A helical surface rich in leucine, valine and methionine, with lysines and glutamates among them, poses a double problem: a binder must cover nonpolar side chains without stranding charged ones away from water. The target here was such a site on a bacterial toxin YdaT domain-containing protein from Gammaproteobacteria.

Target sequence: MHSLAYQHNTGIHTGAMINRAQAKAAPDHEKIRDAVRAWSSALDNQDVVSALIINEYREQGGTAINFPEDISRARQKLFRFLDNRFDSEQYRENVRQLTPAIMAVLPVEYRTRLIGADCKMSRLAEAEKELAEAKQAVLLDAPEHQKLKEVSEGIASLFRLMPEQVGPLMTMVTSMLGVM

Starting 94-residue, three-helix minibinder: LLEQLEEEVDKFIVVIKKRRKILKDVRDNGVSQKSLIQLLDVLDDILDILVEIMRLEDKIVEEIIALGNDPLKKRRMDRRLNRILGRLSQISHN

Co-folded model of the target and the binder:
């Protein structure tokens, strides 16, 4: 029989927890489509919106998607990808590649539709709760497994608040707890 | 508001440096009750800073939206906001 200590390290695999929390950060294809269409409808001009997105894509170094020089043809191609009427995986991939450019040029009014305010507040409440529980467990010197559990949940809650901004910090903290 | 946001980002840099010291102490002396308390204090500071950054971001976004009749000023403020928030990612890589 192999010891559980061999399979259970004293730490929790917070690196894997961090990666799982971050995996769901990308905006949904349909939300991206709806934001771009709302913007273009407000301007009453899909050509302008298309030009802004395509120019930004090229400035970011995008080369996998070729857009025609004619703006009307480029617009038709872009909106075929966004609409994706036949549920093509290639069109989903194309929109994923365009997403950084779309996010960079979307006016803030339409960009905020992609990120829900309720989701931020729920994550904030969870982070405050989990850190308070971690402090209680440590300050009261709870059993070691409970301390490690609560500290790991507190660390994970911070990653979910702003995963792009705190990820490397949390890598260093997980190193401190001996998760390698 | 943008100045306040930049101040909070500067605080984040300071807190990141503090956790470096705690990690070195743990590496040299091991995990202890004291080092767990110090870690939790750093995590609290990070949470407070992130809360304030989120609050300031929401207020800045509201001001940008309220500038509905000045698209050049809206674009300028939006670029400044993104530049300041981008410093957090740069700090994390360094």
């Amino acid at each position: 029989m192999h010891s559980l200590a061999y399979q259970h390290n004293t730490g929790i695999h917070t690196g894997a927890m961090i990666n799982r929390a971050q995996a769901k950060a990308a905006p949904d294809h349909e939300k991206i489509r709806d934001a771009v269409r709302a913007w273009s409808s407000a301007l009453d001009n899909q050509d302008v919106v298309s030009a802004l997105i395509i120019n930004e894509y090229r400035e970011q170094g995008g080369t996998a998607i070729n857009f025609p020089e004619d703006i009307s043809r480029a617009r038709q191609k872009l909106f075929r990808f966004l609409d994706n009427r036949f549920d093509s995986e290639q069109y989903r991939e194309n929109v994923r590649q365009l997403t950084p450019a779309i996010m960079a040029v979307l006016p803030v009014e339409y960009r905020t539709r992609l990120i829900g305010a309720d989701c931020k507040m729920s994550r904030l409440a969870e982070a405050e709760k989990e850190l308070a529980e971690a402090k209680q467990a440590v300050l009261l010197d709870a059993p070691e497994h409970q301390k490690l559990k609560e500290v790991s949940e507190g660390i994970a809650s911070l990653f979910r608040l702003m995963p792009e901004q705190v990820g490397p910090l949390m890598t260093m903290v997980t190193s401190m707890l001996g998760v390698m | 508001l943008l100045e306040q946001l930049e101040e909070e980002v500067d605080k984040f840099i300071v807190v990141i440096k503090k956790r470096r010291k705690i990690l070195k102490d743990v590496r040299d002396n091991g995990v202890s009750q004291k080092s767990l308390i110090q870690l939790l204090d750093v995590l609290d500071d990070i949470l407070d800073i992130l809360v304030e950054i989120m609050r300031l971001e929401d207020k800045i976004v509201e001001e940008i939206i309220a500038l509905g009749n000045d698209p050049l000023k809206k674009r300028r403020m939006d670029r400044r906001l993104n530049r300041i928030l981008g410093r957090l990612s740069q700090i994390s890589h360094n």

All structures and binding effects were computational predictions, plausible perhaps, but never measured. Each round mutated the baseline, the best binder up to that point.

Round 1 tested Ser89Trp in helix 3, where the serine grazed target Glu164 and Gln165. The mutation was predicted to be harmless but unhelpful, and was not kept. The pose shifted, and the tryptophan found no lasting partner for its large ring.

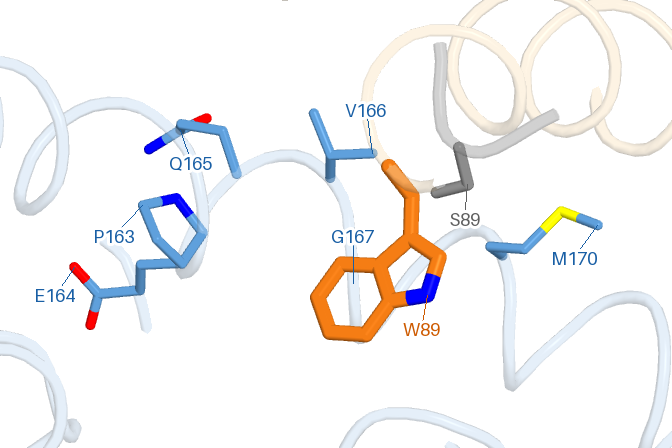
Ser89Trp near target Glu164 and Gln165, with the old side chain gray, the new one orange and target residues blue. In every panel, a dashed line is a polar contact in that particular model; some don't hold up in repeat predictions, and the text doesn't count them.

Round 2 paired Asn82Tyr with Leu88Glu in helix 3, where Asn82 brushed target Arg111 and Leu88 rested against target Gln165. The pair was computed to be unfavorable and was dropped. The binder could not be placed reliably. A charge replacing the packed leucine may have been costly, but the two mutations were not separated.

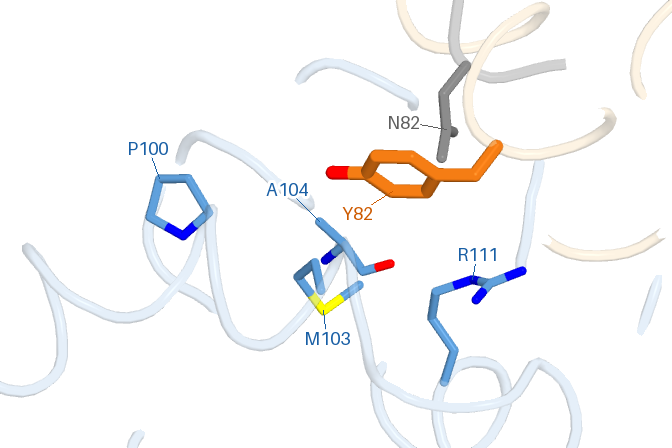
Asn82Tyr near target Ala104 and Arg111.

Round 3 introduced Val61Glu in helix 2, replacing a valine that lay against target Val108. It was predicted to stabilize the complex and entered the baseline. The glutamate only skimmed target Thr112, but the pose shifted, bringing binder Ile16, Leu23 and Val31 against target Phe159, Leu177 and Leu148, respectively, while some helix 2 contacts lapsed. The benefit probably came from this repositioning.

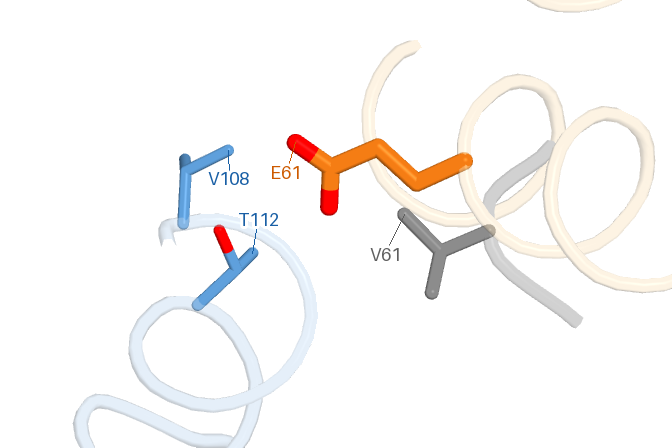
Val61Glu near target Val108 and Thr112.

Round 4 made Lys59Leu at a helix 2 position with no persistent target contact. The effect was computed to be neutral, and the baseline stood. The leucine likewise engaged nothing, which probably explained the indifference.

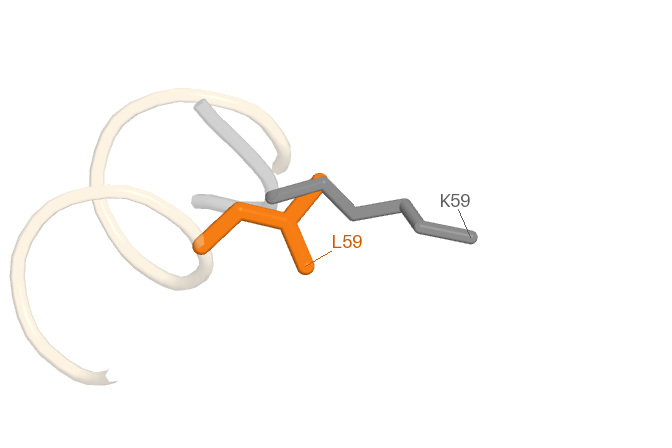
Lys59Leu, with no target residue near enough to draw.

Round 5 tried Asp44Glu in helix 2, where the aspartate formed a salt bridge with target Lys135. The variant was expected to be a far weaker binder and was discarded. No dependable binding arrangement emerged. Because glutamate keeps the charge and adds only a methylene group, the position seemed to need a precisely placed carboxylate.

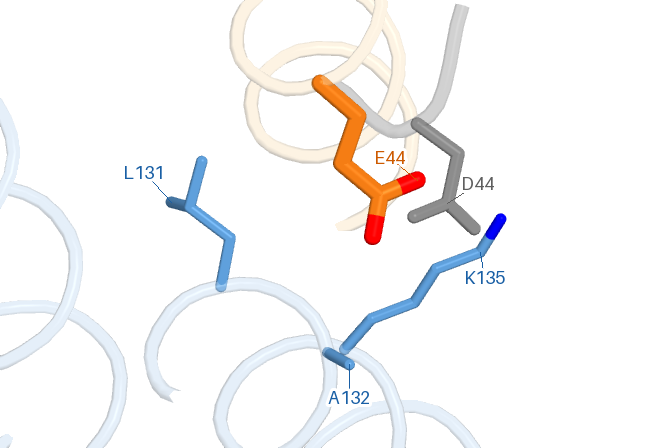
Asp44Glu near target Leu131 and Lys135.

Round 6 combined Arg20Val and Leu23Phe in helix 1. Arg20 had lightly touched target Leu169 and Met172, while Leu23 sat against target Met176 and Leu177. Predicted binding was essentially unchanged, and neither mutation was kept. Val20 grazed target Met176, and Phe23 met target Val173 and Met176. Contacts gained and lost elsewhere may have cancelled out.

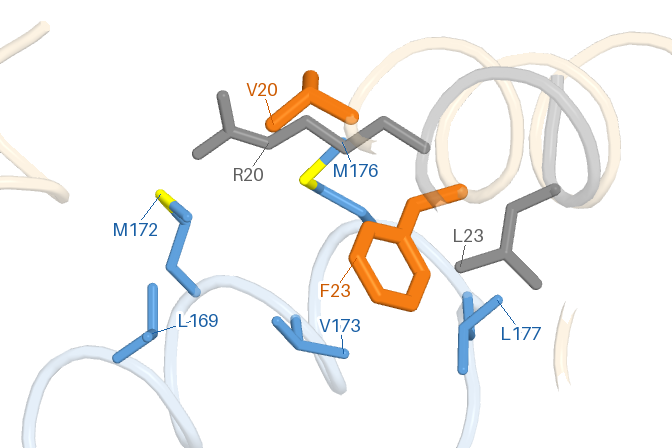
Arg20Val and Leu23Phe near target Met172, Val173 and Met176.

Round 7 joined Leu23Tyr with Leu43Ala. Leu23 lay against target Met176 and Leu177, and Leu43, in helix 2, against target Leu131, Ile155 and Leu158. The pair was predicted to be helpful and was carried forward. Tyr23 kept the Met176 contact and hydrogen-bonded to target Ser152, while Ala43 retained only Ile155. Binder Leu36, Leu39 and Leu40 gained target Leu148, Ile155 and Val151, respectively. The hydroxyl may have supplied a polar anchor, and the alanine may have let helix 2 settle closer, but neither could be credited alone.

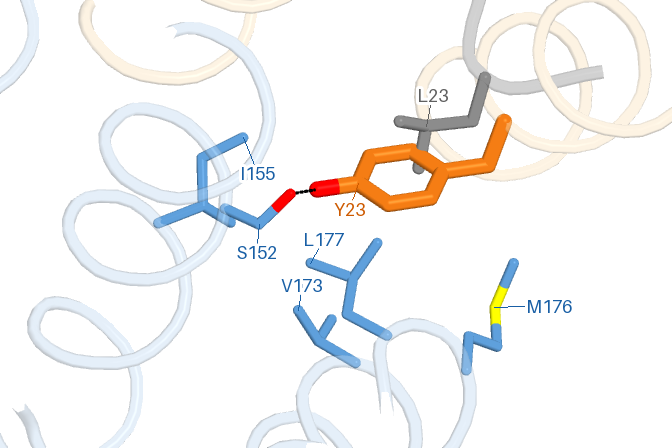
Leu23Tyr near target Ser152 and Met176.

Round 8 tested Val31Arg with Ala43Trp. Val31, in a binder loop, contacted target Glu144, and Ala43 contacted target Ile155. The combination was predicted to destabilize the complex severely and was rejected. Arg31 met target Leu148 and hydrogen-bonded to the backbone of target Leu177, while Trp43 reached target Ile155, Leu158 and Phe159. However, binder Gln33 and Leu36 lost their hold on target Lys147. The larger side chains may have disturbed the surrounding fit despite making contacts of their own.

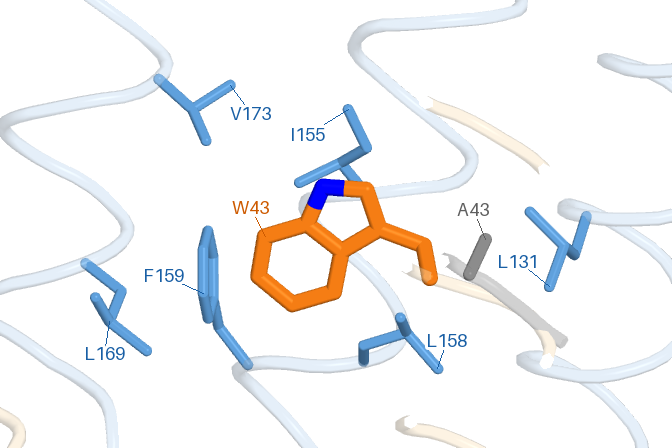
Ala43Trp near target Ile155, Leu158 and Phe159.

Round 9 made Asp78Ala and Leu88Gly in helix 3. Asp78 formed a salt bridge with target Arg111, and Leu88 nestled against target Met162, Gln165 and Val166. The result was computed to be highly unfavorable, and the baseline stood. The binder's placement became uncertain. Loss of the charge pair, loss of leucine packing or glycine's tendency to loosen helices could each have contributed.

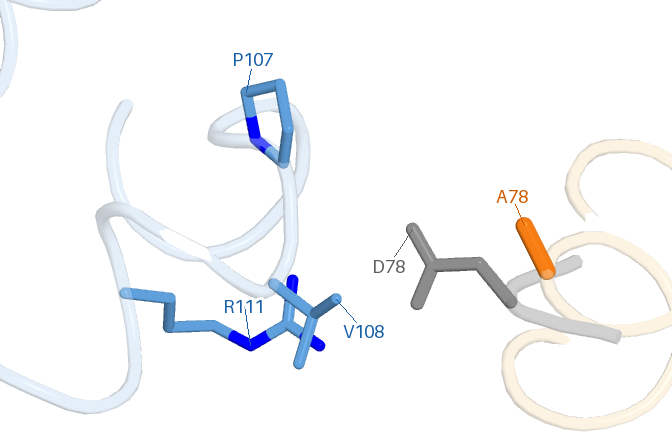
Asp78Ala near target Val108 and Arg111, with the variant superimposed on the baseline pose.

Round 10 introduced Pro71Leu in helix 3, where the proline had no regular target partner. It was predicted to be harmful and was dropped. The leucine reached target Met180 in a shifted pose, while binder Phe12 lost target Val166 and Leu169, and binder Ile16 also lost Leu169. The new nonpolar contact may have favored a poorer overall arrangement.

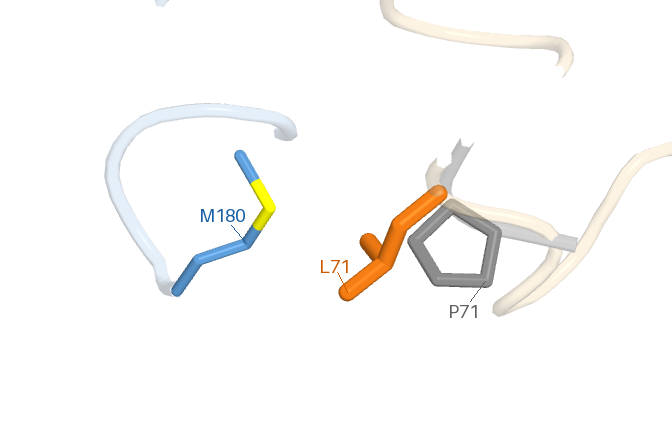
Pro71Leu near target Met180, with the baseline binder superimposed on the new pose.

Round 11 paired Leu47Met in helix 2 with Asn82Val in helix 3. Leu47 contacted target Leu158, and Asn82 skimmed target Ala104 and Arg111. The pair was predicted to be harmless, with no gain to carry forward. Met47 kept Leu158 and spread over target Ala127, Glu128 and Leu131, while Val82 settled on Ala104. These added contacts did not explain the flat outcome.

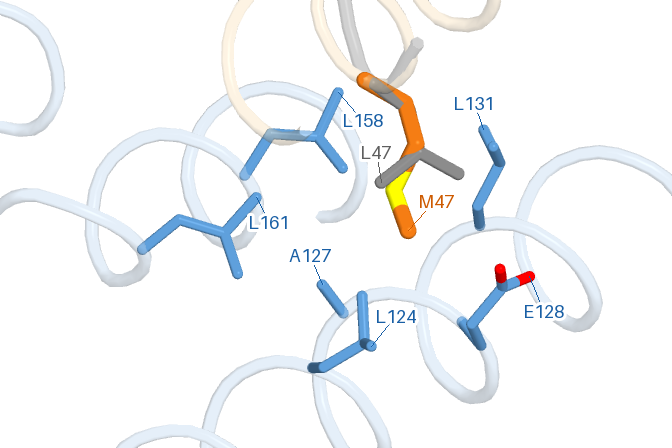
Leu47Met near target Ala127, Glu128, Leu131 and Leu158.

Round 12 tried Leu85Tyr in helix 3, where the leucine made glancing contact with target Met162 and Gln165. A much weaker binder was expected, and the mutation was discarded. The pose changed, leaving the tyrosine brushing target Ile12 and His13 and separating binder Phe12, Ile16 and Ile46 from target Val166, Leu169 and Phe159, respectively. The larger, more polar side chain probably did not fit the original arrangement.

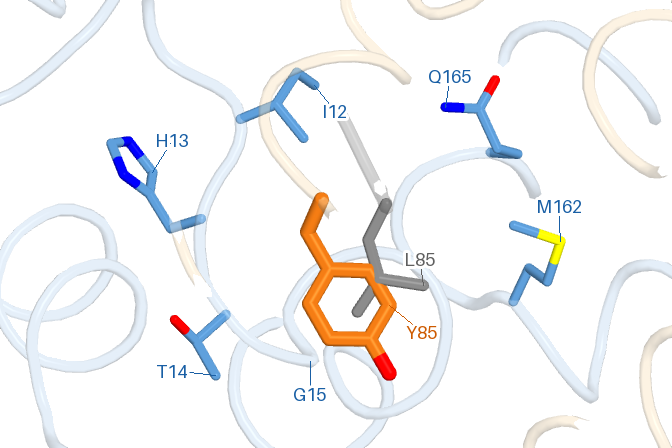
Leu85Tyr with target Ile12, His13, Met162 and Gln165.

Round 13 combined Arg19Gly in helix 1 with Asp44Asn. Arg19 leaned on target Phe159, and Asp44 paired with target Lys135. Together the mutations were predicted to be very harmful and were rejected. In a shifted pose, Gly19 only grazed target Leu169, and Asn44 lay loosely by target Leu131 and Lys135, without the salt bridge. This fitted the earlier sensitivity of position 44, although glycine might also have weakened helix 1.

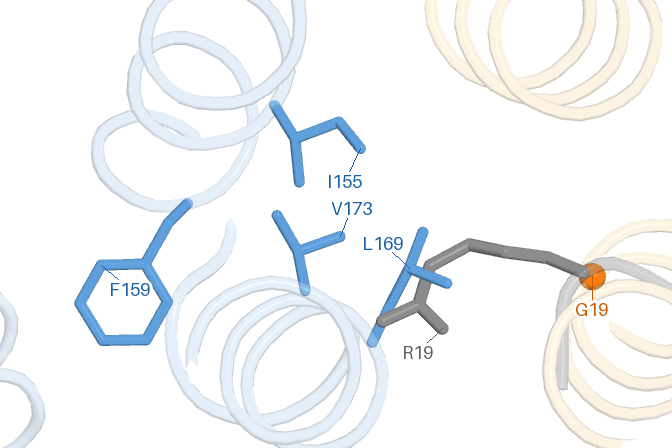
Arg19Gly near target Phe159 and Leu169.

Round 14 tested Arg19Leu, again replacing the arginine beside target Phe159. It was computed to be favorable and joined the baseline. Leu19 rested on target Ile155, while binder Arg20 gained target Met172 and binder Tyr23 gained target Val173. Leucine probably suited this nonpolar patch because it supports a helix and fills space without burying a charge.

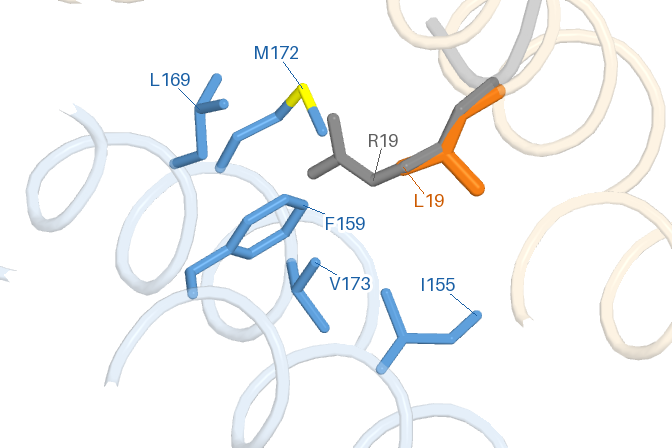
Arg19Leu near target Ile155, Phe159 and Val173.

Round 15 made Glu61Arg in helix 2, where the glutamate by then had no consistent target contact. The charge reversal was predicted to be neutral and was not adopted. The arginine lay against target Arg113, where repulsion between like charges may have offset the added packing.

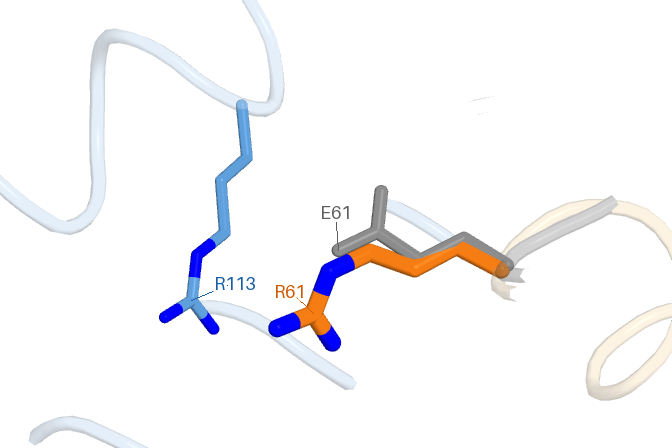
Glu61Arg near target Arg113, with the baseline binder superimposed on the new pose.

Round 16 introduced Leu39Ile in helix 2, where the leucine contacted target Val151 and Ile155. The variant was expected to bind about equally well, so the baseline stood. Isoleucine kept both partners, which may have sufficed, although some other contacts lapsed, including the hydrogen bond from binder Tyr23 to target Ser152.

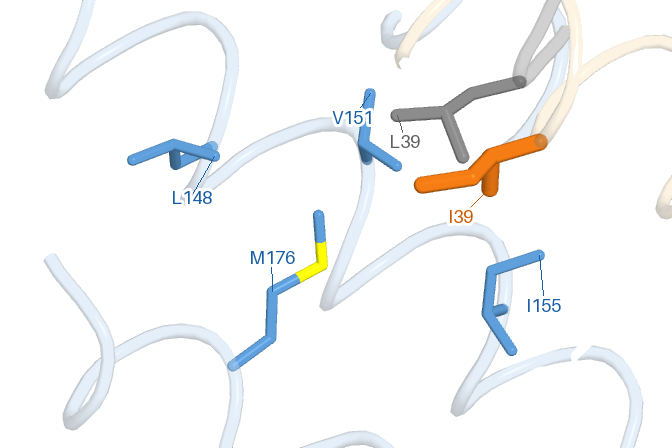
Leu39Ile near target Val151 and Ile155.

The best design came from round 14 and carried Arg19Leu, Leu23Tyr, Leu43Ala and Val61Glu. It was expected to be a far stronger binder than the start, and its interface was modelled with confidence.

Final sequence: LLEQLEEEVDKFIVVIKKLRKIYKDVRDNGVSQKSLIQLLDVADDILDILVEIMRLEDKIEEEIIALGNDPLKKRRMDRRLNRILGRLSQISHN

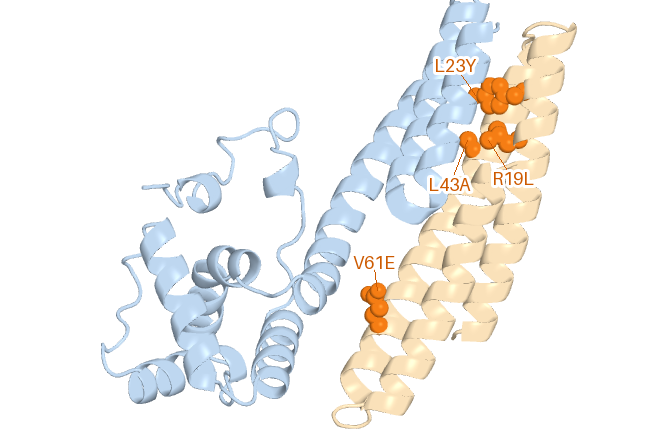
The final complex, with the target pale blue, the binder pale orange and side chains that differ from the start as orange spheres.

Overall, the predictions favored a broad nonpolar face. In helix 1, binder Phe12, Ile16 and Leu19 together covered target Ile155, Phe159, Val166 and Leu169. In helix 2, binder leucines 36, 39, 40, 47 and 50, with Ile46, Ile53 and Met54, formed a stripe running from target Val138 and Leu148 to Leu161 and Met162, and binder Leu88 added packing from helix 3. Tyrosine at binder position 23 and a small residue at 43 were favored as a pair. Among the polar contacts, binder Gln33 and Asp58 met target Lys147 and Lys120, while position 44 appeared to need aspartate specifically, opposite target Lys135. Position 61 did better with glutamate than valine and tolerated arginine, and position 39 accepted isoleucine.

The predictions disfavored glutamate at binder position 44, and also leucine at 71 and tyrosine at 85, both of which cost helix 1 some of its nonpolar contacts. On the weaker evidence of paired mutations, they also argued against a bulky ring at 43, glycine at 19, and glycine or glutamate at 88.